The target is a PEP-CTERM protein-sorting domain-containing protein from Oxalobacteraceae, with this sequence: MAAALTATQAGAAPISLQGSTITGTYNGSAEGMLGLDHLFQPEPGSNITTIDPNGYEEVEFLSADTLFAFDFSATGRLTVTLNALEAPLGNYRALFDFGSGLAQRIGSFTLDDTSGIGTLPVLSVINEHAIAIDLSTVTWNDAFSGFSAQIGAAAEVPEPGSAGLALAGLAGLALARRRKSAAQR

We start from a 65-residue minibinder: YEEVYEMLKQLLRLYLKIKEEKTEENIQEHIDVYEKTKEKAEKIGEKKILNHLKIAKHMFNIVTQ

Backbone model:
């Protein structure tokens, strides 16, 4: 992150996942992820679920080995829950792709509530419409323990002309209210 | 509240028993615990608990096919 450009604080711009169609894979396999739209049945296309714009917070995906439940909120919060008495040692990687229907680009994916786990997962932003989670290192406090993480939108980059205009009396020498913390950037 | 989570854990244990040895006794025990858990979960009304119960039912259906 460039020092002159303040990093967006705590998932800066909220992202909306409302109405998004999510494609999941587990350990590189579409068959490894079972989606709510298919009632978690192991059938072709089950790894695809759409977030109901008026729906309740529901589990959108269950890994096919039944170990992990994935719950996405419309505001970009992901909750991952252990659906077992314990998680055996193993390789556990999930990837979620929101596709071109996502109105905003993904710019961050950061842990939020980790009180239900010990060793932390590894989170990645794969690209502007996809995230990944490596659960292999996670130690779970108990059955149904979990953690949450927040998906954030990438900051919109002003056109170069817009950046130039921010310097004058409208925003020039002085920082606007928004740049009190030296957003500069 | 904590009691319903212990019942959900018991459903996990019974799932594993059915998976290892599918007997009428194990299946019936799961059915009985599930119904009691469902009553308590619906009384509490918390979405997280109801989601856990939904998944437990799905796992039961798969393992008893």
């Amino acid at each position: 992150m460039a020092a002159a450009l303040t990093a967006t604080q705590a998932g800066a711009a909220p992202i909306s996942l409302q109405g998004s169609t999510i494609t999941g894979t587990y350990n590189g396999s579409a068959e490894g992820m079972l989606g709510l739209d298919h009632l978690f049945q192991p059938e072709p296309g089950s790894n695809i679920t759409t977030i109901d714009p008026n729906g309740y917070e529901e589990v959108e995906f269950l890994s096919a080995d039944t170990l992990f439940a994935f719950d996405f909120s419309a505001t970009g919060r992901l909750t991952v829950t252990l659906n077992a008495l314990e998680a055996p040692l193993g390789n556990y990687r999930a990837l979620f792709d929101f596709g071109s229907g996502l109105a905003q680009r993904i710019g961050s994916f950061t842990l939020d509530d980790t009180s239900g786990i010990g060793t932390l997962p590894v989170l990645s932003v794969i690209n502007e419409h996809a995230i990944a989670i490596d659960l292999s290192t996670v130690t779970w406090n108990d059955a149904f323990s979990g953690f949450s993480a927040q998906i954030g939108a990438a900051a919109e980059v002003p056109e170069p002309g817009s950046a130039g205009l921010a310097l004058a009396g409208l925003a020039g020498l002085a920082l606007a209210r928004r740049r009190k913390s030296a957003a500069q950037r | 509240y904590e009691e319903v989570y212990e019942m959900l854990k018991q459903l996990l244990r019974l799932y594993l028993k059915i998976k290892e040895e599918k007997t009428e006794e194990n299946i019936q025990e799961h059915i009985d615990v599930y119904e009691k858990t469902k009553e308590k979960a619906e009384k509490i009304g918390e979405k997280k608990i109801l989601n856990h119960l939904k998944i437990a039912k799905h796992m039961f259906n798969i393992v008893t096919q």

The site combines strand residues of the target, including Leu62 and Phe144, with loops carrying Phe40, Leu85 and several acidic side chains. From the binder's first helix, Tyr5, Leu8, Lys9 and Leu12 gather around target Phe144, and Lys9 forms a salt bridge with target Asp142. From its third helix, His52 also meets Phe144, Lys54 pairs with target Glu58, and Ile55 and His58 lie against target Leu62 and Phe40, respectively.

All structures and binding effects here are computed rather than measured, and may be mistaken. Each round puts mutations into the best binder so far, which we call the template.

Round one brings Lys9Asn and His52Trp, and predicted affinity, with the template as reference, decreases sharply. Lys9 lies along target Leu85, Ala143 and Phe144 while pairing with Asp142; the shorter asparagine keeps only Phe144. Trp52 retains histidine's contact with Phe144 and adds target Ala69, Thr81 and Asn83. The lost salt bridge may outweigh those additions, or the large indole may fit awkwardly.

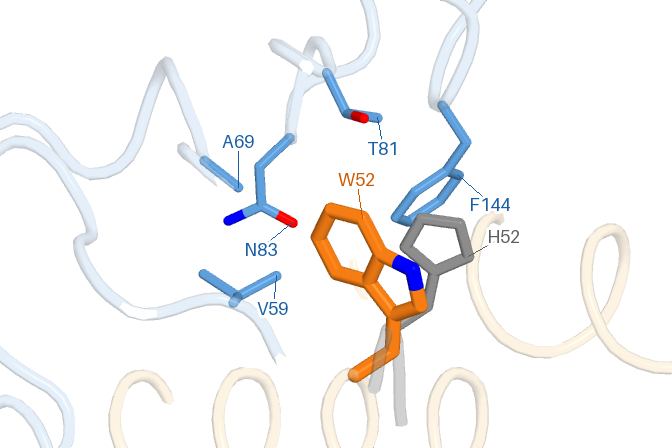
His52Trp, with the old side chain gray, the new one orange, and target Val59, Ala69, Thr81, Asn83 and Phe144 blue. Each close-up shows one of several predicted models, with close polar atoms joined by dashes; the text goes by what most predictions agree on, which may be fewer bonds.

If Tyr5Glu and His52Asn are tested, as in round two, the pair should come out behind the template. Both original rings rest against target Phe144. Asn52 still does, but Glu5 hardly reaches it. A carboxylate is a poor partner for a phenyl ring, which could account for the decline, even though binder Lys48 gains a hydrogen bond to the Phe144 backbone.

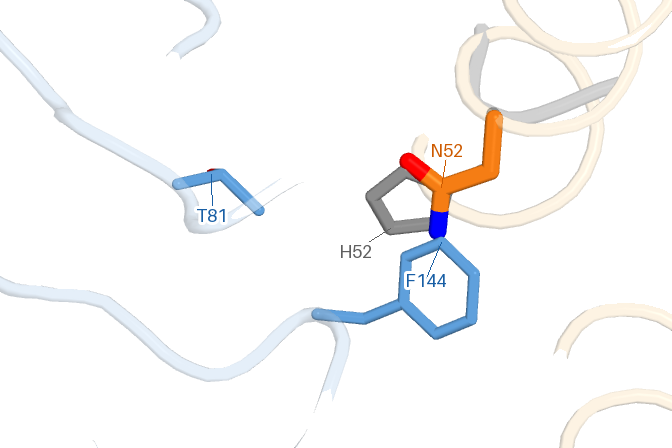
His52Asn beside target Thr81 and Phe144.

In round three, one would expect the variant with His58Phe and Ile62Arg to bind more tightly than the template. His58 touches target Phe40 and hydrogen-bonds to its backbone. Phenylalanine gives up that bond but spans both Phe40 and target Leu62, plausibly a better match for two hydrophobic side chains. A turn along the third helix, Arg62 reaches target Pro42, where isoleucine had no lasting contact. Either mutation could be responsible, and both enter the template.

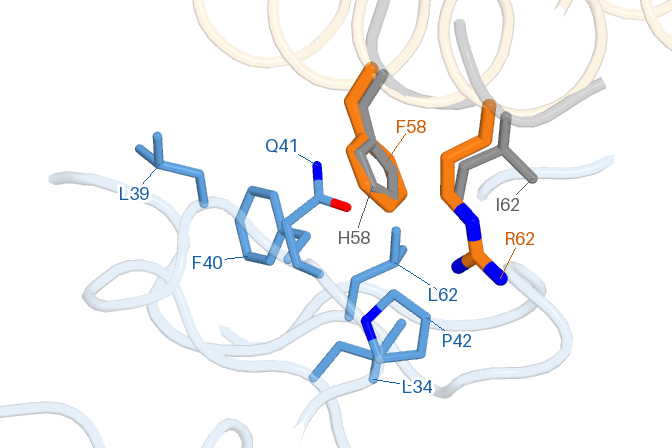
His58Phe and Ile62Arg near target Phe40, Gln41, Pro42 and Leu62.

For round four, consider Asn51Asp with Phe58Asp. Relative to the new template, computed affinity is lowered. On the third helix, Asp51 keeps asparagine's contact with target Val59 but brings a negative charge close to target Asp71. Asp58 holds on to target Phe40 and loses Leu62. Charge repulsion and reduced hydrophobic cover are both likely costs.

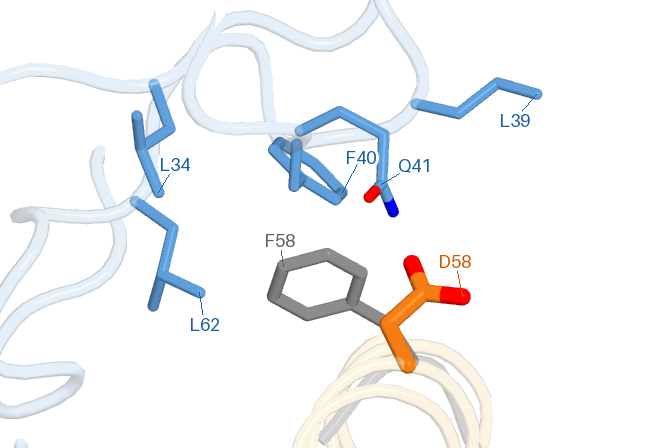
Phe58Asp with target Leu34, Leu39, Phe40, Gln41 and Leu62.

What is modeled in round five is Tyr15Gln with Lys47Arg, and it appears to leave binding essentially unaffected. Tyr15, on the first helix, only grazes target Thr66, and glutamine finds no regular partner. On the third, Arg47 settles against target Glu57, which lysine merely brushes. These look like small adjustments at the rim, and we keep the template.

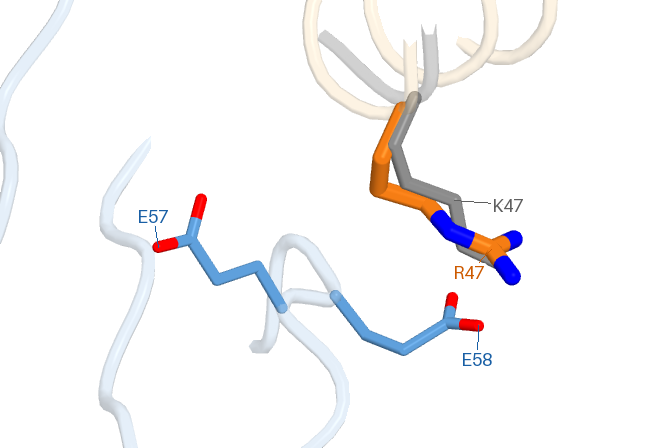
Lys47Arg next to target Glu57 and Glu58.

In round six's simulations of the complex, the variant with Tyr5Phe and Asn51Tyr is predicted to bind less favorably than the template. Position 5 still touches target Phe144, and position 51 still touches target Val59, so the contacts offer no clear explanation. We cannot tell whether the missing hydroxyl at 5 or the added bulk at 51 matters more.

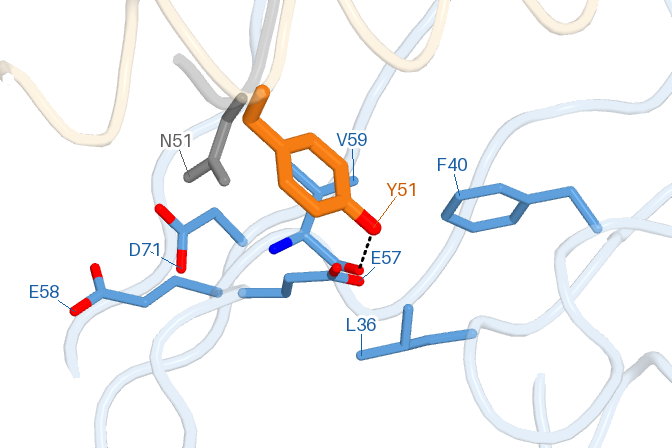
Asn51Tyr among target Phe40, Glu57, Glu58, Val59 and Asp71.

Following Lys9Val and Arg62Val in round seven, predicted affinity decreases against the template. Val9 keeps target Phe144 but gives up Leu85, Ala143 and the salt bridge to Asp142, while Val62 loses target Pro42. Valine is short, uncharged and less comfortable in a helix, so it probably cannot stand in for these long side chains.

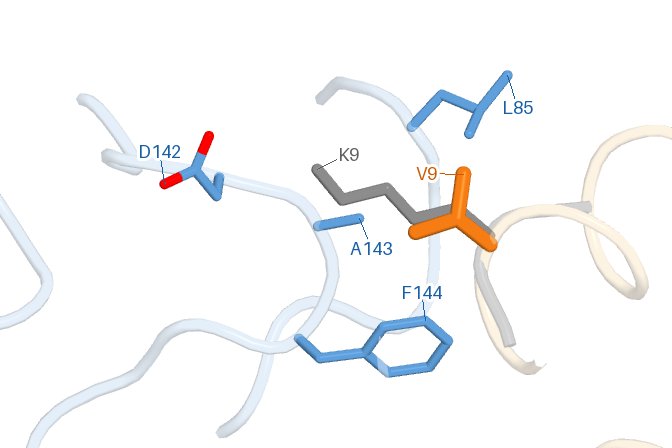
Lys9Val facing target Leu85, Asp142, Ala143 and Phe144.

Round eight tests Tyr5Leu with Lys9Arg, which should come out behind the template. Leu5 stays on target Phe144, though without an aromatic ring. Arg9 preserves the Asp142 salt bridge and the Phe144 contact, yet loses lysine's contacts with target Leu85 and Ala143. This suggests that shape matters at position 9 as well as charge, although the leucine could also be the cause.

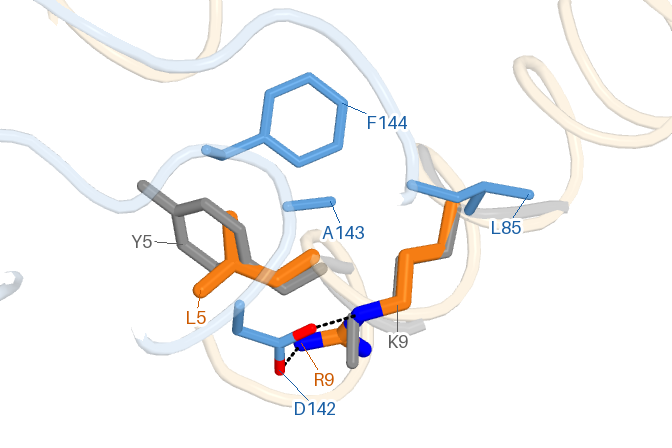
Lys9Arg and Tyr5Leu with target Leu85, Asp142, Ala143 and Phe144.

Round nine introduces Tyr34Phe and Ile55Leu, and one would expect this variant to bind more tightly than the template. Position 34, on the second helix, makes no sustained contact with the target in either form. Ile55 touches target Val59 and Leu62, whereas leucine, branching one carbon farther out, touches Phe40 and Leu62. It may consolidate the hydrophobic patch that binder Phe58 covers, though an indirect contribution from Phe34 is possible. We carry both forward.

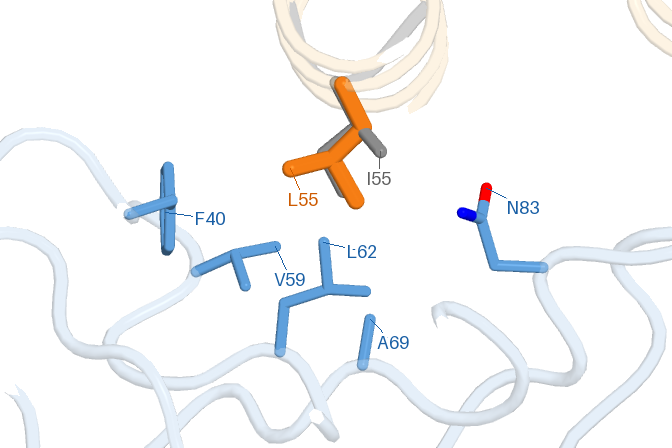
Ile55Leu amid target Phe40, Val59, Leu62, Ala69 and Asn83.

Now consider Lys9His with Phe58Gln, in round ten. Predicted affinity is greatly lowered relative to the template, and the binder cannot be placed reliably, so we can reason only from the old contacts. Lys9 supplies the salt bridge to target Asp142, and Phe58 lies against target Phe40, Gln41 and Leu62. A mostly neutral histidine and a polar glutamine may loosen both contacting helices at once.

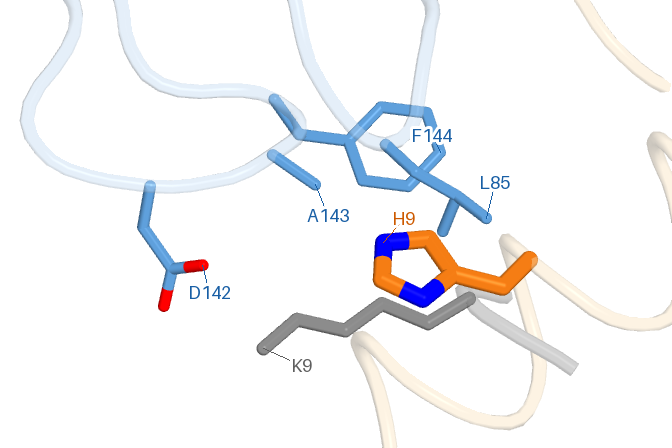
Lys9His alongside target Leu85, Asp142, Ala143 and Phe144.

Round eleven models Gln10Glu with His52Ala, which appears to leave predicted binding about where it was. Position 10, on the first helix, has no consistent target partner before or after. Ala52 still touches target Phe144, so the histidine ring seems dispensable. There may also be compensation, as binder Lys47 gains a salt bridge to target Asp71 and binder Lys48 a hydrogen bond to the Phe144 backbone. Neither mutation is kept.

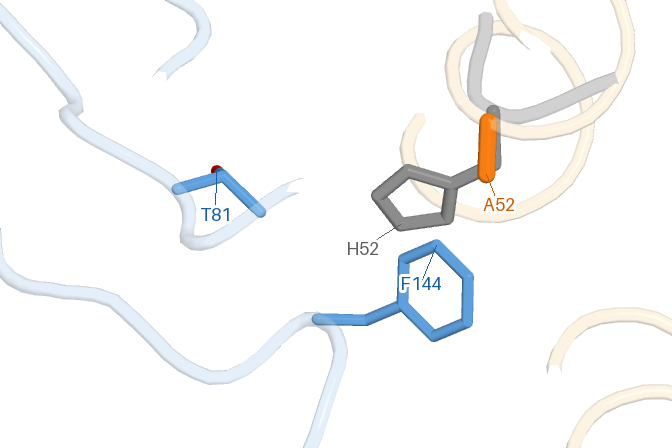
His52Ala near target Thr81 and Phe144.

In the simulations for round twelve, the variant with Tyr1Ser and Ile27Met is predicted to bind more favorably than the template. Position 1 is in the binder's opening loop and position 27 in its second helix, and neither engages the target steadily, before or after. The contacts do not explain the gain; an effect on the binder's own fold is one possibility. Both mutations join the template.

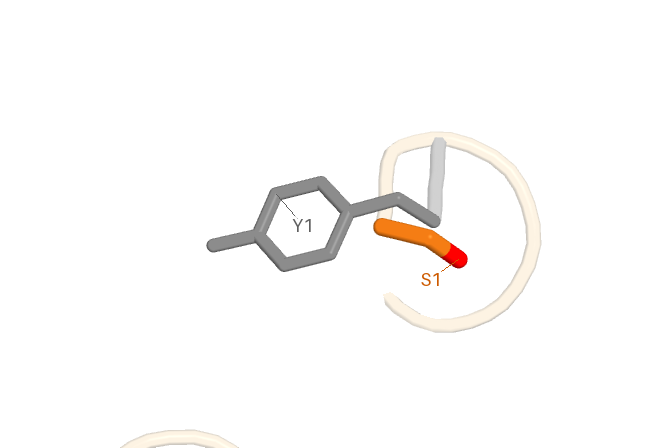
Tyr1Ser, with no target residue near enough to be drawn.

With Ser1Tyr and Phe58Leu in round thirteen, computed affinity decreases from that of the template. Leu58 touches target Phe40 but misses Leu62, and binder Leu55 and Asn51 lose their contacts with target Phe40 and Val59, respectively. Hydrophobicity alone may be insufficient without the ring's reach. However, Tyr1, still away from the interface, reverses half of the previous round and could share the blame.

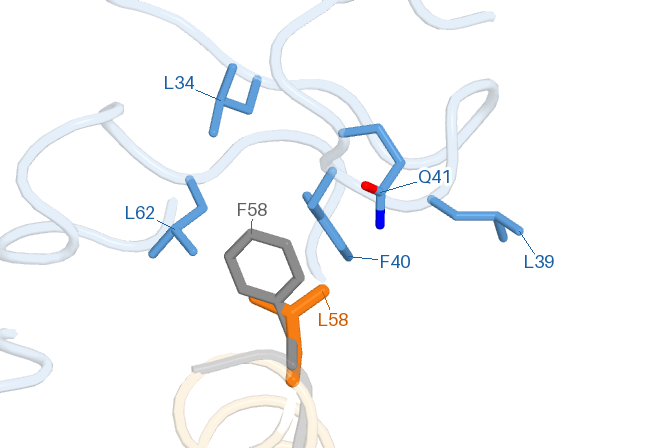
Phe58Leu beside target Leu34, Leu39, Phe40, Gln41 and Leu62.

If we test Lys9Asn with Arg13Trp, as in round fourteen, the variant should come out far behind the template. Both original side chains extend from the first helix to target Leu85, and Lys9 also holds the Asp142 salt bridge. No dependable arrangement of the new complex emerges. Asparagine removes the charge and length at position 9, as in round one, and a bulky tryptophan one turn away may add to the trouble.

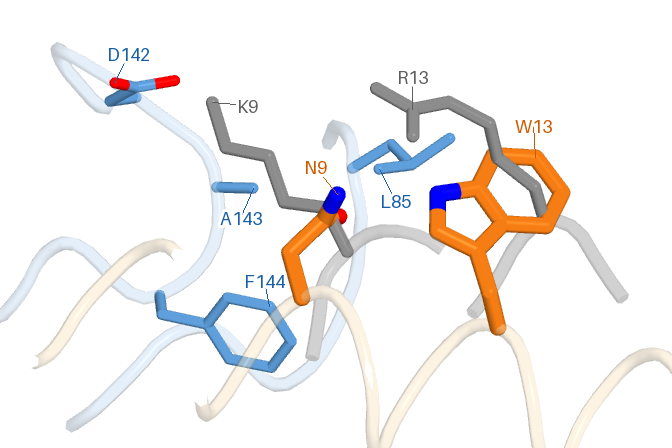
Lys9Asn and Arg13Trp near target Leu85, Asp142, Ala143 and Phe144.

For Tyr5Phe with Lys9Ala, in round fifteen, one would expect much weaker binding than the template's. Both original residues touch target Phe144, but the variant's position is too uncertain to assign new contacts. Phenylalanine preserves a ring, whereas alanine removes most of lysine's chain and the charge that pairs with target Asp142. That makes Lys9Ala the likelier cause, though Tyr5Phe also figures in the decline in round six.

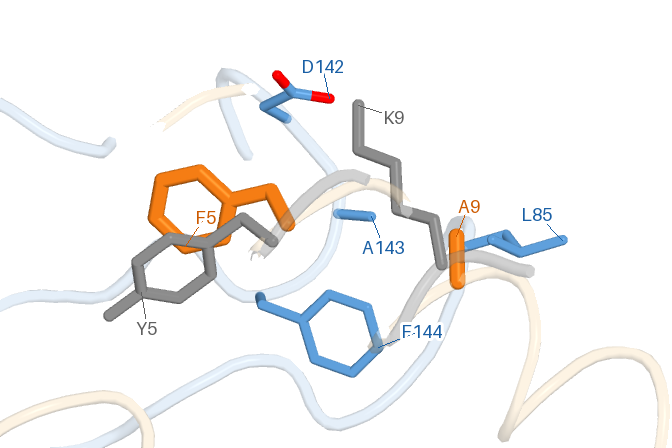
Lys9Ala and Tyr5Phe with target Leu85, Asp142, Ala143 and Phe144.

In round sixteen, consider Leu12Lys with Asn51Ser. Relative to the template, modeled affinity is lowered by a wide margin. Leu12 nestles among target Asn83, Ala84, Leu85 and Phe144. Lysine loses Ala84 and gains a hydrogen bond to Asn83, probably poor repayment for putting a charge in largely nonpolar surroundings. Meanwhile, Ser51 loses target Val59 and only skims Glu57, which may also contribute.

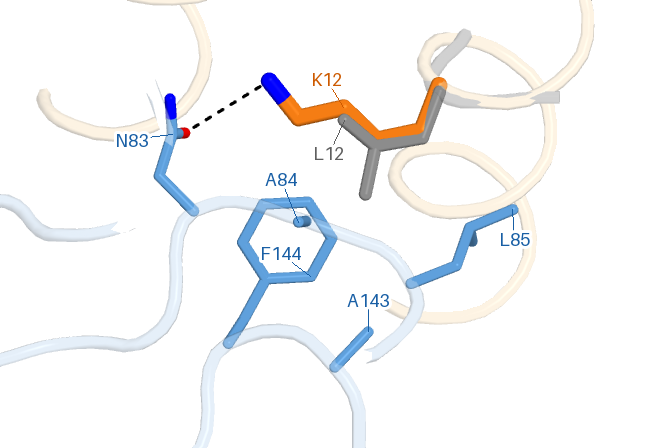
Leu12Lys among target Asn83, Ala84, Leu85, Ala143 and Phe144.

The best design overall is therefore the template from round twelve: SEEVYEMLKQLLRLYLKIKEEKTEENMQEHIDVFEKTKEKAEKIGEKKILNHLKLAKFMFNRVTQ

It carries Tyr1Ser, Ile27Met, Tyr34Phe, Ile55Leu, His58Phe and Ile62Arg. It is predicted to be far better than the starting design, and its interface is modeled with confidence.

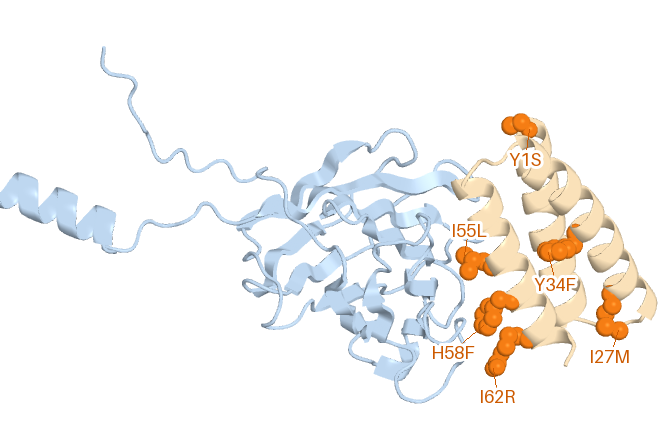
The whole final complex, with the target pale blue, the binder pale orange, and side chains that differ from the start as orange spheres.

So what does this target want? Our mutations come in pairs, so individual preferences remain inferences. On the binder's first helix, the predictions favor Tyr5, Leu8 and Leu12 enclosing target Phe144, with Arg13 against target Leu85. Most consistently, they favor lysine at 9, whose long chain lies across the target and pairs with its Asp142; every variant replacing it falls behind, even with arginine.

On the third helix, they favor leucine at 55 and phenylalanine at 58, together covering target Phe40 and Leu62. Binder Asn51, Lys54 and Met59 support these by meeting target Val59, Glu58 and Thr66, respectively. Position 52 appears to tolerate alanine, and binder Arg62 is less certain, since its contact does not persist in the final model. The predictions argue against shortening Lys9, replacing Tyr5, placing a charge at 12, putting an acid at 51 near target Asp71, and trading the ring at 58 for a smaller or polar side chain.